# Designing a minibinder against NapD

The target is NapD, a bacterial chaperone for periplasmic nitrate reductase.

Target sequence: MIVSGVVIETLPGSADVVAARLRAVAQIAVEGSDGDCRLAAIWEGESGEALERFAEDLLAGDEQILGVFPVYVGEDEE

Starting binder: QTLELKVTLEADIEELLSSGRVAKEAVEIELPDGSNAFLIPVLIGRKKKSFEAFAFVFLKNGPADVTIRARIERVSPDRVRADFTVTIRVQ

This is the structural model for those sequences.
Amino acid sequence: MIVSGVVIETLPGSADVVAARLRAVAQIAVEGSDGDCRLAAIWEGESGEALERFAEDLLAGDEQILGVFPVYVGEDEE
Amino acid sequence: QTLELKVTLEADIEELLSSGRVAKEAVEIELPDGSNAFLIPVLIGRKKKSFEAFAFVFLKNGPADVTIRARIERVSPDRVRADFTVTIRVQ
Repeated sequence: MIVSGVVIETLPGSADVVAARLRAVAQIAVEGSDGDCRLAAIWEGESGEALERFAEDLLAGDEQILGVFPVYVGEDEE
Repeated sequence: QTLELKVTLEADIEELLSSGRVAKEAVEIELPDGSNAFLIPVLIGRKKKSFEAFAFVFLKNGPADVTIRARIERVSPDRVRADFTVTIRVQ
């Protein structure tokens, strides 16, 4: 299992709307925003490959999301 | 341009352990220039009893990325604490 801090970039002005939609999405918790185009979020899942798939699905399903950028990763041993 | 921050995070360890991640709300830190940062304590390993604080800094003026990382250590039976200094570079 890993825990990752991610920055989610959105269309300008869309950060809060996207954050609200992400509250229904499992494995990710939005913790803050710049109120405009960037979200700070924590992702938890099985592997880096799972994070890549999660990011791809998010980008495909939400036209207001421009990118998901992992900025650090922690591993949970055992 | 370089900004330096000193941050202390203290938390009740039972609440962090029971939540498994962030306390009830992220700790928001207002920076002197109107920018903001979010410190988010995260449980990395229950068996290691290791906490990290993920920090996101959103600068108001210009693009800059800074990752703030702190390890939260138990300082008493019921409290944890992290101290760190962050250097932020603005391009």

Every structure here, and every gain, loss or tie, is a computed estimate and not a measurement.

## Arg21Phe, Arg46Glu, Lys48Tyr and Phe58Leu

What happens when the binder gives up three positive charges and one aromatic ring, while gaining rings elsewhere? The calculation strongly disfavors this variant and cannot place it reliably on NapD.

In the starting design, Arg21 forms a salt bridge with target Glu44, and Phe58 lies against target Ser33, Asp34 and Arg38 through Ala40. Arg46 and Lys48 only graze the target's acidic tail. Lost charge pairing and a smaller side chain at 58 could both matter.

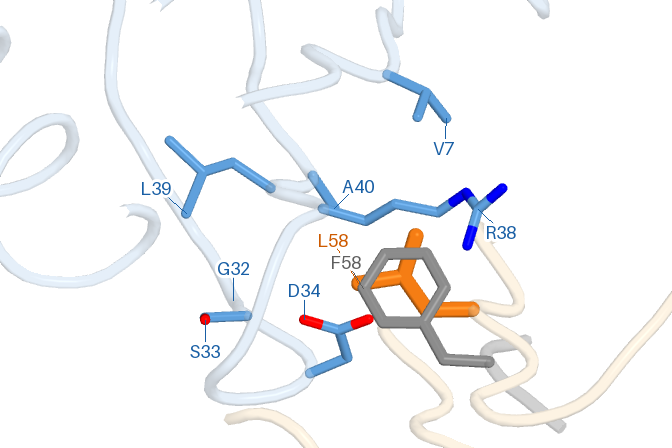
Phe58Leu near target Ser33, Asp34 and Arg38 to Ala40, with the old side chain gray, the new one orange and target residues blue. Each close-up shows one of several predicted models, with close polar atoms joined by dashes; the discussion ignores those that don't recur across predictions.

## Phe56Leu and Phe58Leu

Can leucines stand in for two phenylalanines on the binder's fourth strand? By the model, the variant is less likely to bind, and its position on the target is uncertain.

Phe56 covers target Gly5, Val6, Val7, Ala40 and Ile42. Glycine and alanine leave room for a broad ring, and leucine, although hydrophobic, may cover too little of this surface.

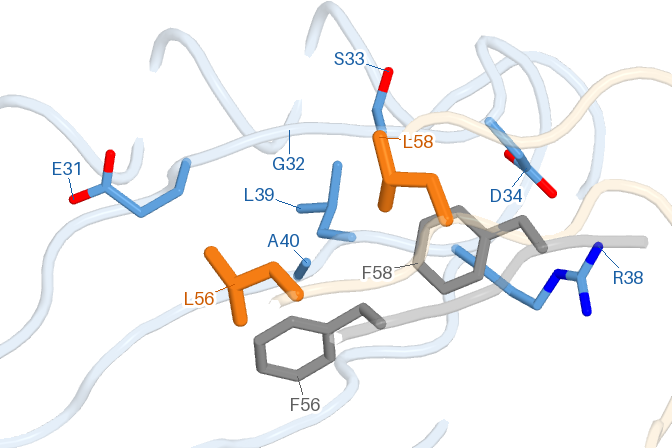
Phe56Leu and Phe58Leu, overlaid on the earlier pose, near target Glu31 to Asp34 and Arg38 to Ala40.

## Glu52Asp and Phe56Tyr

How does the fourth strand fare with a shorter acid and an added hydroxyl? The calculation strongly favors this variant, which becomes the incumbent, the design to beat.

Tyr56 keeps most of the old packing, trades target Ile42 for Val71, and hydrogen-bonds to the backbone of target Val6 and Ala41. Glu52 had no lasting contact, whereas Asp52 packs against and hydrogen-bonds to target Tyr72. The binder also shifts, losing its Arg21 bridge to target Glu44. The new hydrogen bonds plausibly help, but neither change can claim the gain alone.

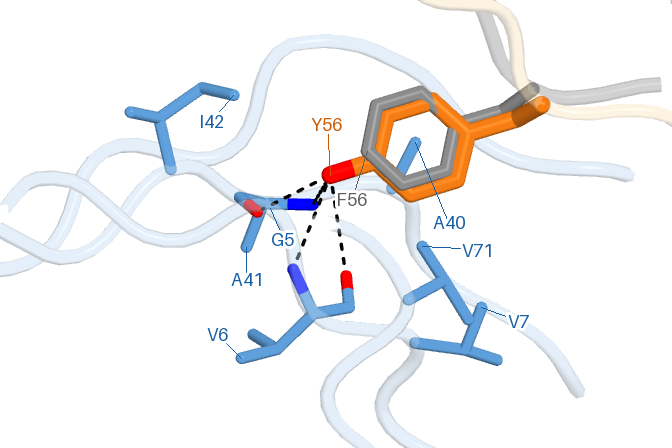
Phe56Tyr among target Gly5, Val6, Val7, Ala40, Ala41, Ile42 and Val71.

## Arg46Leu and Leu59Pro

What follows from removing a third-strand arginine and putting proline at 59? The model rates binding more likely, and both changes join the incumbent.

Arg46 had a salt bridge with target Asp76 and a hydrogen bond to the backbone of target Glu75; leucine merely rests against Asp76. Pro59 preserves the backbone hydrogen bond to target Arg38. Elsewhere, binder Lys24 gains a salt bridge with target Glu31 as Arg21 loses one. These exchanges do not clearly explain the gain.

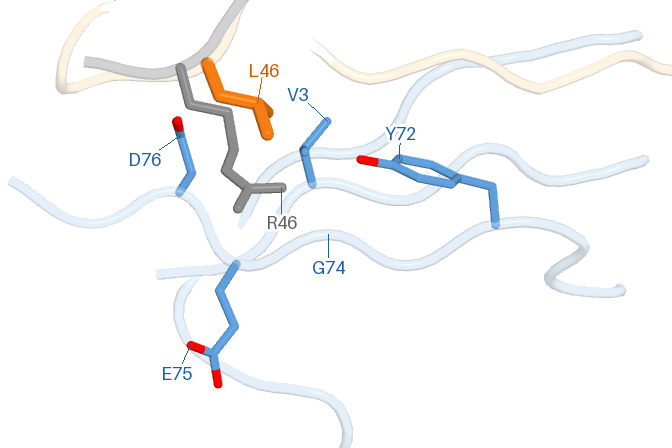
Arg46Leu beside target Tyr72, Gly74, Glu75 and Asp76.

## Ala26Gln and Lys47Arg

Do a longer second-strand side chain and a different basic loop residue help? This pair is disfavored by the calculation.

Gln26 adds a hydrogen bond to the backbone of target Ser33. However, Lys47 had packed along target Asp76 to Glu78 and formed a salt bridge with Glu78, and Arg47 retains only the backbone hydrogen bond to Asp76. In this setting, the loss may outweigh the addition.

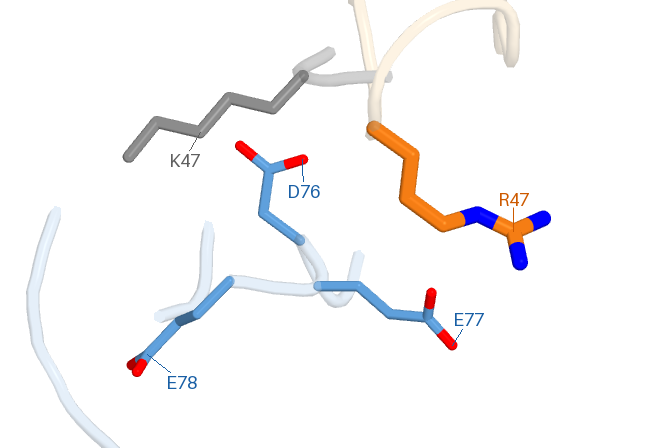
Lys47Arg beside target Asp76, Glu77 and Glu78.

## Phe38Tyr, Lys47Ile, Tyr56Ile and Phe58His

How does the binder respond when four contact residues change together? It is far less likely to bind, by the model, with no dependable placement.

Ile47 cannot pair with the acidic tail, Ile56 lacks both ring and hydroxyl, and His58 is smaller and more polar than phenylalanine. Tyr38 adds a hydroxyl to a ring that touched target Asp34. Any of these could contribute.

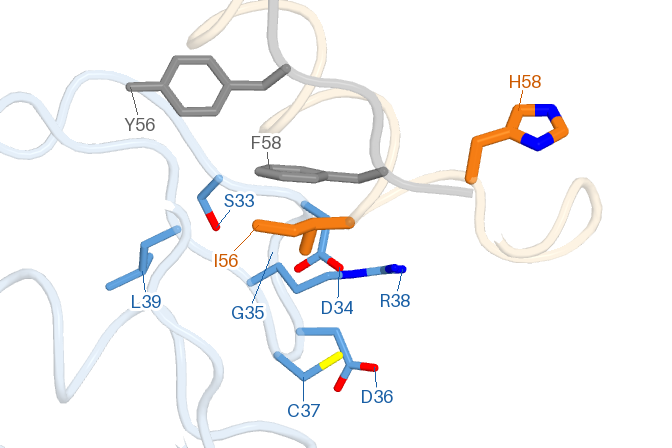
Tyr56Ile and Phe58His, overlaid on the earlier pose, with target Ser33 to Leu39.

## Arg21Tyr and Val22Ala

What about a ring in the loop at 21 and a smaller neighbor? The calculation heavily disfavors the pair and finds no convincing binding arrangement.

In the incumbent, Arg21 bridges to target Glu44 and Asp76, while Val22 only brushes target Glu31 and Ile42. Losing the charge is a plausible cause, though alanine might also weaken the second strand.

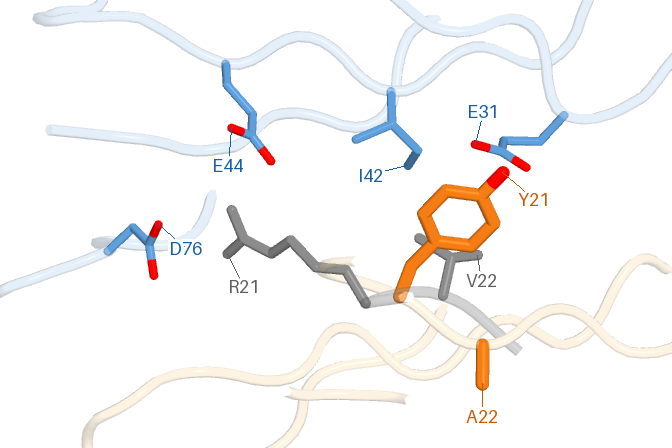
Arg21Tyr and Val22Ala, overlaid on the earlier pose, near target Glu31, Ile42, Glu44 and Asp76.

## Leu46Ile and Phe54Trp

Does a larger ring at 54, with a leucine isomer at 46, suit the site? Predicted binding becomes much less likely.

Both new residues keep their partners: target Asp76 for Ile46, and target Gly5, Ile42 and Tyr72 for Trp54. Yet binder Ile44 loses target Val3 and Tyr72, and Lys47 loses its backbone hydrogen bond to target Asp76. Extra bulk or altered branching may displace these neighbors.

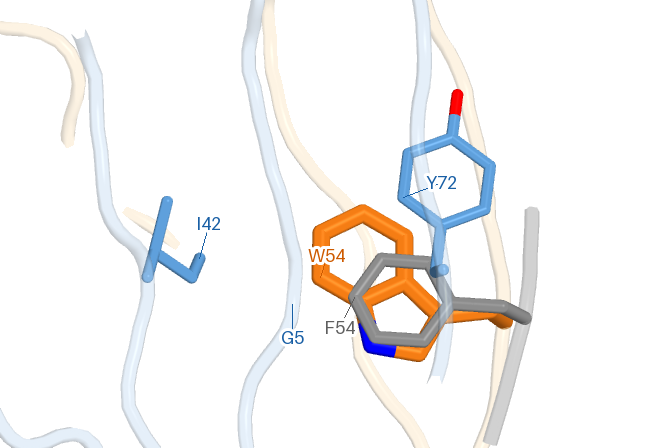
Phe54Trp against target Gly5, Ile42 and Tyr72.

## Val22Asp, Asp52Ile, Tyr56Glu and Pro59Ser

Can the binder's acidic groups be redistributed? This variant is strongly disfavored by the calculation, which cannot settle its position.

Glu56 would bring a charge to a largely nonpolar patch, and Asp22 would approach the like charge of target Glu31. Ile52 cannot make aspartate's side-chain hydrogen bond to target Tyr72. Ser59 could in principle keep the backbone bond to target Arg38, but its effect is inseparable from the rest.

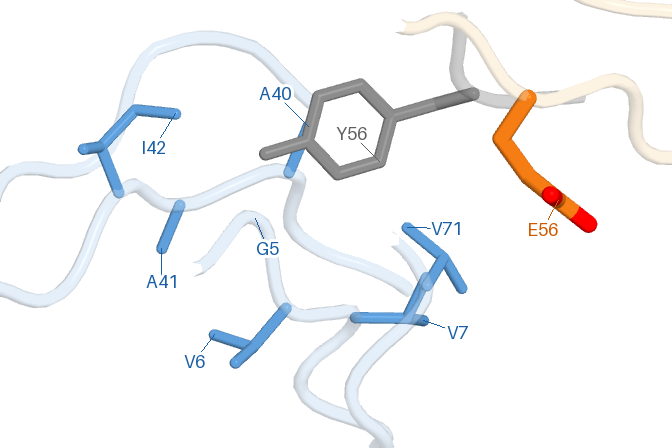
Tyr56Glu, overlaid on the earlier pose, among target Gly5 to Val7, Ala40 to Ile42 and Val71.

## Lys24Ala and Tyr56Val

What if two contacting side chains shrink? The model makes binding far less likely.

Ala24 loses the salt bridge with target Glu31. Val56 touches only target Ala40, giving up tyrosine's wider packing and its hydrogen bond to the target's Ala41 backbone. Both losses probably count.

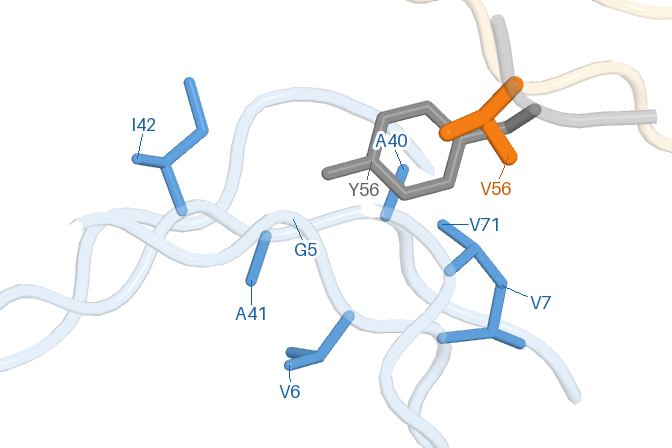
Tyr56Val among target Gly5 to Val7, Ala40 to Ile42 and Val71.

## Val22Arg and Pro59Tyr

Is there anything to gain from larger residues at 22 and 59? The calculation sees little difference, so the incumbent stays.

Arg22 packs against target Ile42 and forms a salt bridge with target Glu44. Tyr59 keeps the bond to target Arg38, as expected of a backbone interaction. Meanwhile, binder Ile44 loses target Tyr72, and Lys47 loses packing against target Glu77 and Glu78. Gains and losses may cancel.

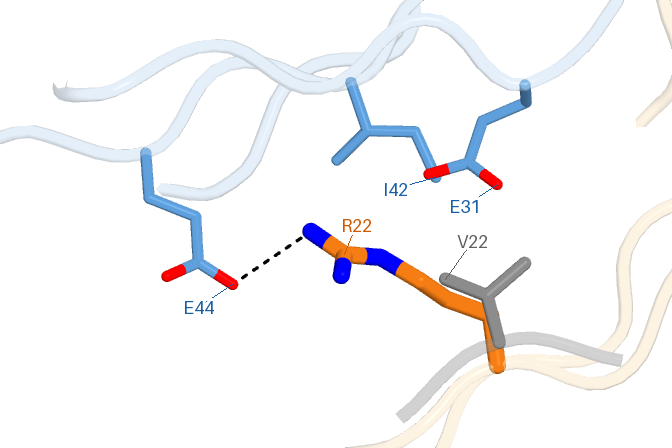
Val22Arg near target Glu31, Ile42 and Glu44.

## Lys48His and Phe58Glu

Could an acid at 58 pair with target Arg38, with histidine at 48? The variant is sharply disfavored by the calculation, and no trustworthy complex emerges.

Glutamate would replace a ring that spans target Val7, Leu39 and Ala40, and would sit near target Asp34. His48 also removes most of the positive charge that Lys48 held against target Glu77 and Glu78. Either mismatch could be responsible.

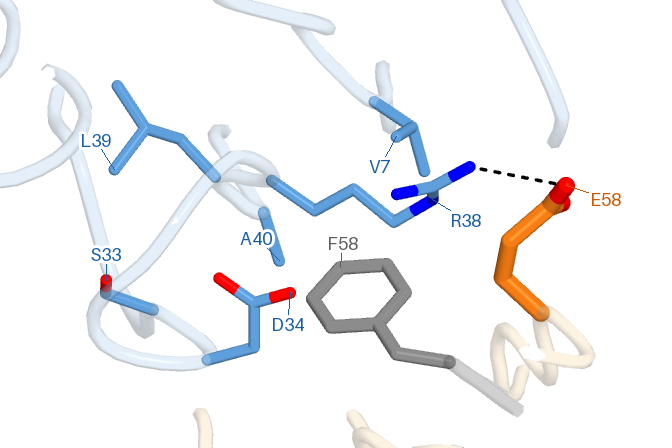
Phe58Glu near target Val7, Ser33, Asp34 and Arg38 to Ala40.

## Lys47His and Tyr56Val

How does valine at 56 fare alongside a different change? By the model, this variant is much less likely to bind.

Val56 again reaches only target Ala40. His47 hydrogen-bonds to target Glu78 but loses lysine's salt bridge and other tail contacts. The repeated loss at 56 suggests valine is too small, although it is never tested alone.

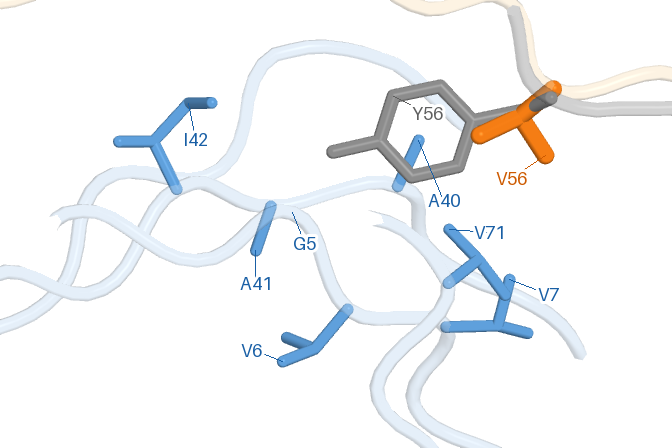
Tyr56Val beside target Gly5 to Val7, Ala40 to Ile42 and Val71.

## Ala26Gln, Lys47Arg, Lys49Gly and Thr67Ser

What happens when the earlier changes at 26 and 47 return with two more? The calculation favors the combination, and all four enter the incumbent.

Gln26 again bonds to the target's Ser33 backbone. This time Arg47 forms salt bridges with target Glu44 and Asp76, keeps the backbone bond to Asp76, and packs against Asp76 and Glu78. Positions 49 and 67 have no lasting target contact before or after, yet only they distinguish this variant from the earlier pair. Perhaps Gly49 lets the adjoining loop reposition Arg47, but Ser67 may also contribute.

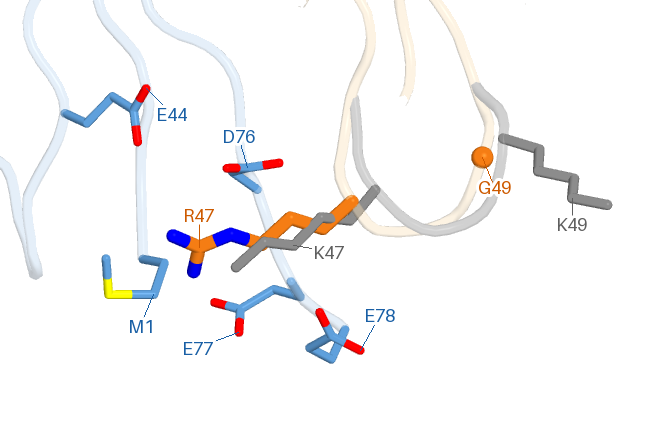
Lys47Arg and Lys49Gly near target Glu44, Asp76, Glu77 and Glu78.

## Ser18Ala, Gln26Asn, Leu46Arg and Arg74Lys

Does arginine fit back at 46 alongside three conservative changes? Binding is far less likely in the model, which offers no reliable placement.

The shorter Asn26 may miss the target's Ser33 backbone, and Arg46 might crowd Arg47 where leucine only skimmed the target. Binder positions 18 and 74 had no stable contacts. Since earlier designs docked with Arg46, the contacts leave the size of this drop unexplained.

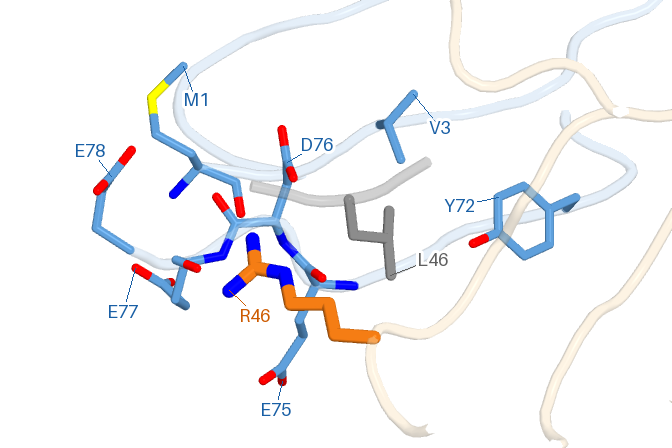
Leu46Arg, overlaid on the earlier pose, near target Val3, Tyr72 and Glu75 to Glu78.

## Arg21Tyr, Lys48Arg, Tyr56Leu and Phe58Asn

Can the binder exchange both rings at 56 and 58 while two loop residues change? The calculation strongly disfavors the variant and leaves its docking unresolved.

Arg21 now has no consistent target contact, and Lys48 only grazes target Glu77. Suspicion therefore falls on Leu56 and Asn58, which replace two broad packing surfaces and remove the hydroxyl facing the target's Ala41 backbone.

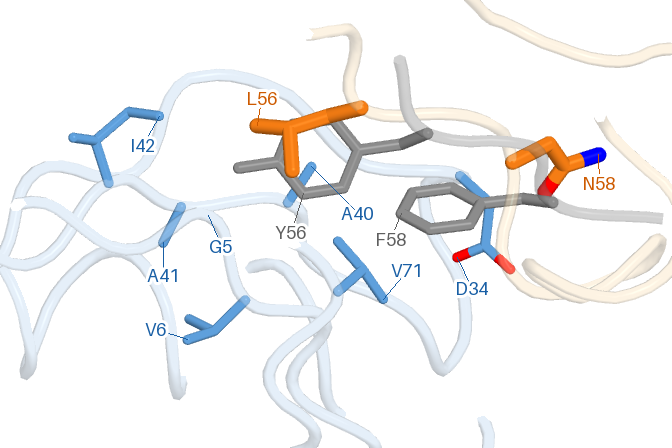
Tyr56Leu and Phe58Asn near target Gly5, Val6, Asp34, Ala40 to Ile42 and Val71.

## What NapD asks of a binder

The best design carries Ala26Gln, Arg46Leu, Lys47Arg, Lys49Gly, Glu52Asp, Phe56Tyr, Leu59Pro and Thr67Ser. The calculation strongly favors it over the start and predicts its interface with confidence.

Final binder: QTLELKVTLEADIEELLSSGRVAKEQVEIELPDGSNAFLIPVLIGLRKGSFDAFAYVFPKNGPADVSIRARIERVSPDRVRADFTVTIRVQ

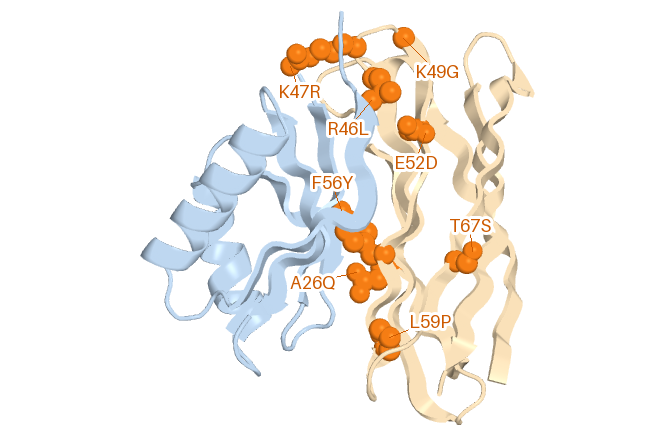
The final complex, with the target pale blue, the binder pale orange and side chains that differ from the start as orange spheres.

The predictions favor a row of aromatic rings on the binder's fourth strand. Phe54 meets target Gly5, Ile42 and Tyr72; Tyr56 covers target Gly5 to Val7, Ala40 and Val71 while bonding to the Ala41 backbone; and Phe58 spans target Val7, Ser33, Asp34 and Arg38 to Ala40. Binder Phe38, Ile40 and Ile44 add packing from the third strand.

Around this core, the favored design pairs positive charges with target acids: Lys24 with Glu31, and Arg47 with Glu44 and Asp76, the latter arrangement appearing alongside Gly49 and Ser67. Hydrogen bonds run from Asp52 to target Tyr72, from Gln26 to the target's Ser33 backbone, and from the backbone at 59, which accepts several side chains, to target Arg38.

The predictions discourage smaller or charged residues at 56 and 58, tryptophan at 54, rings at 21, and loss of positive charge at 24 or 47. Each warning comes from variants with several changes, so it is an inference, best supported at 56 and 58.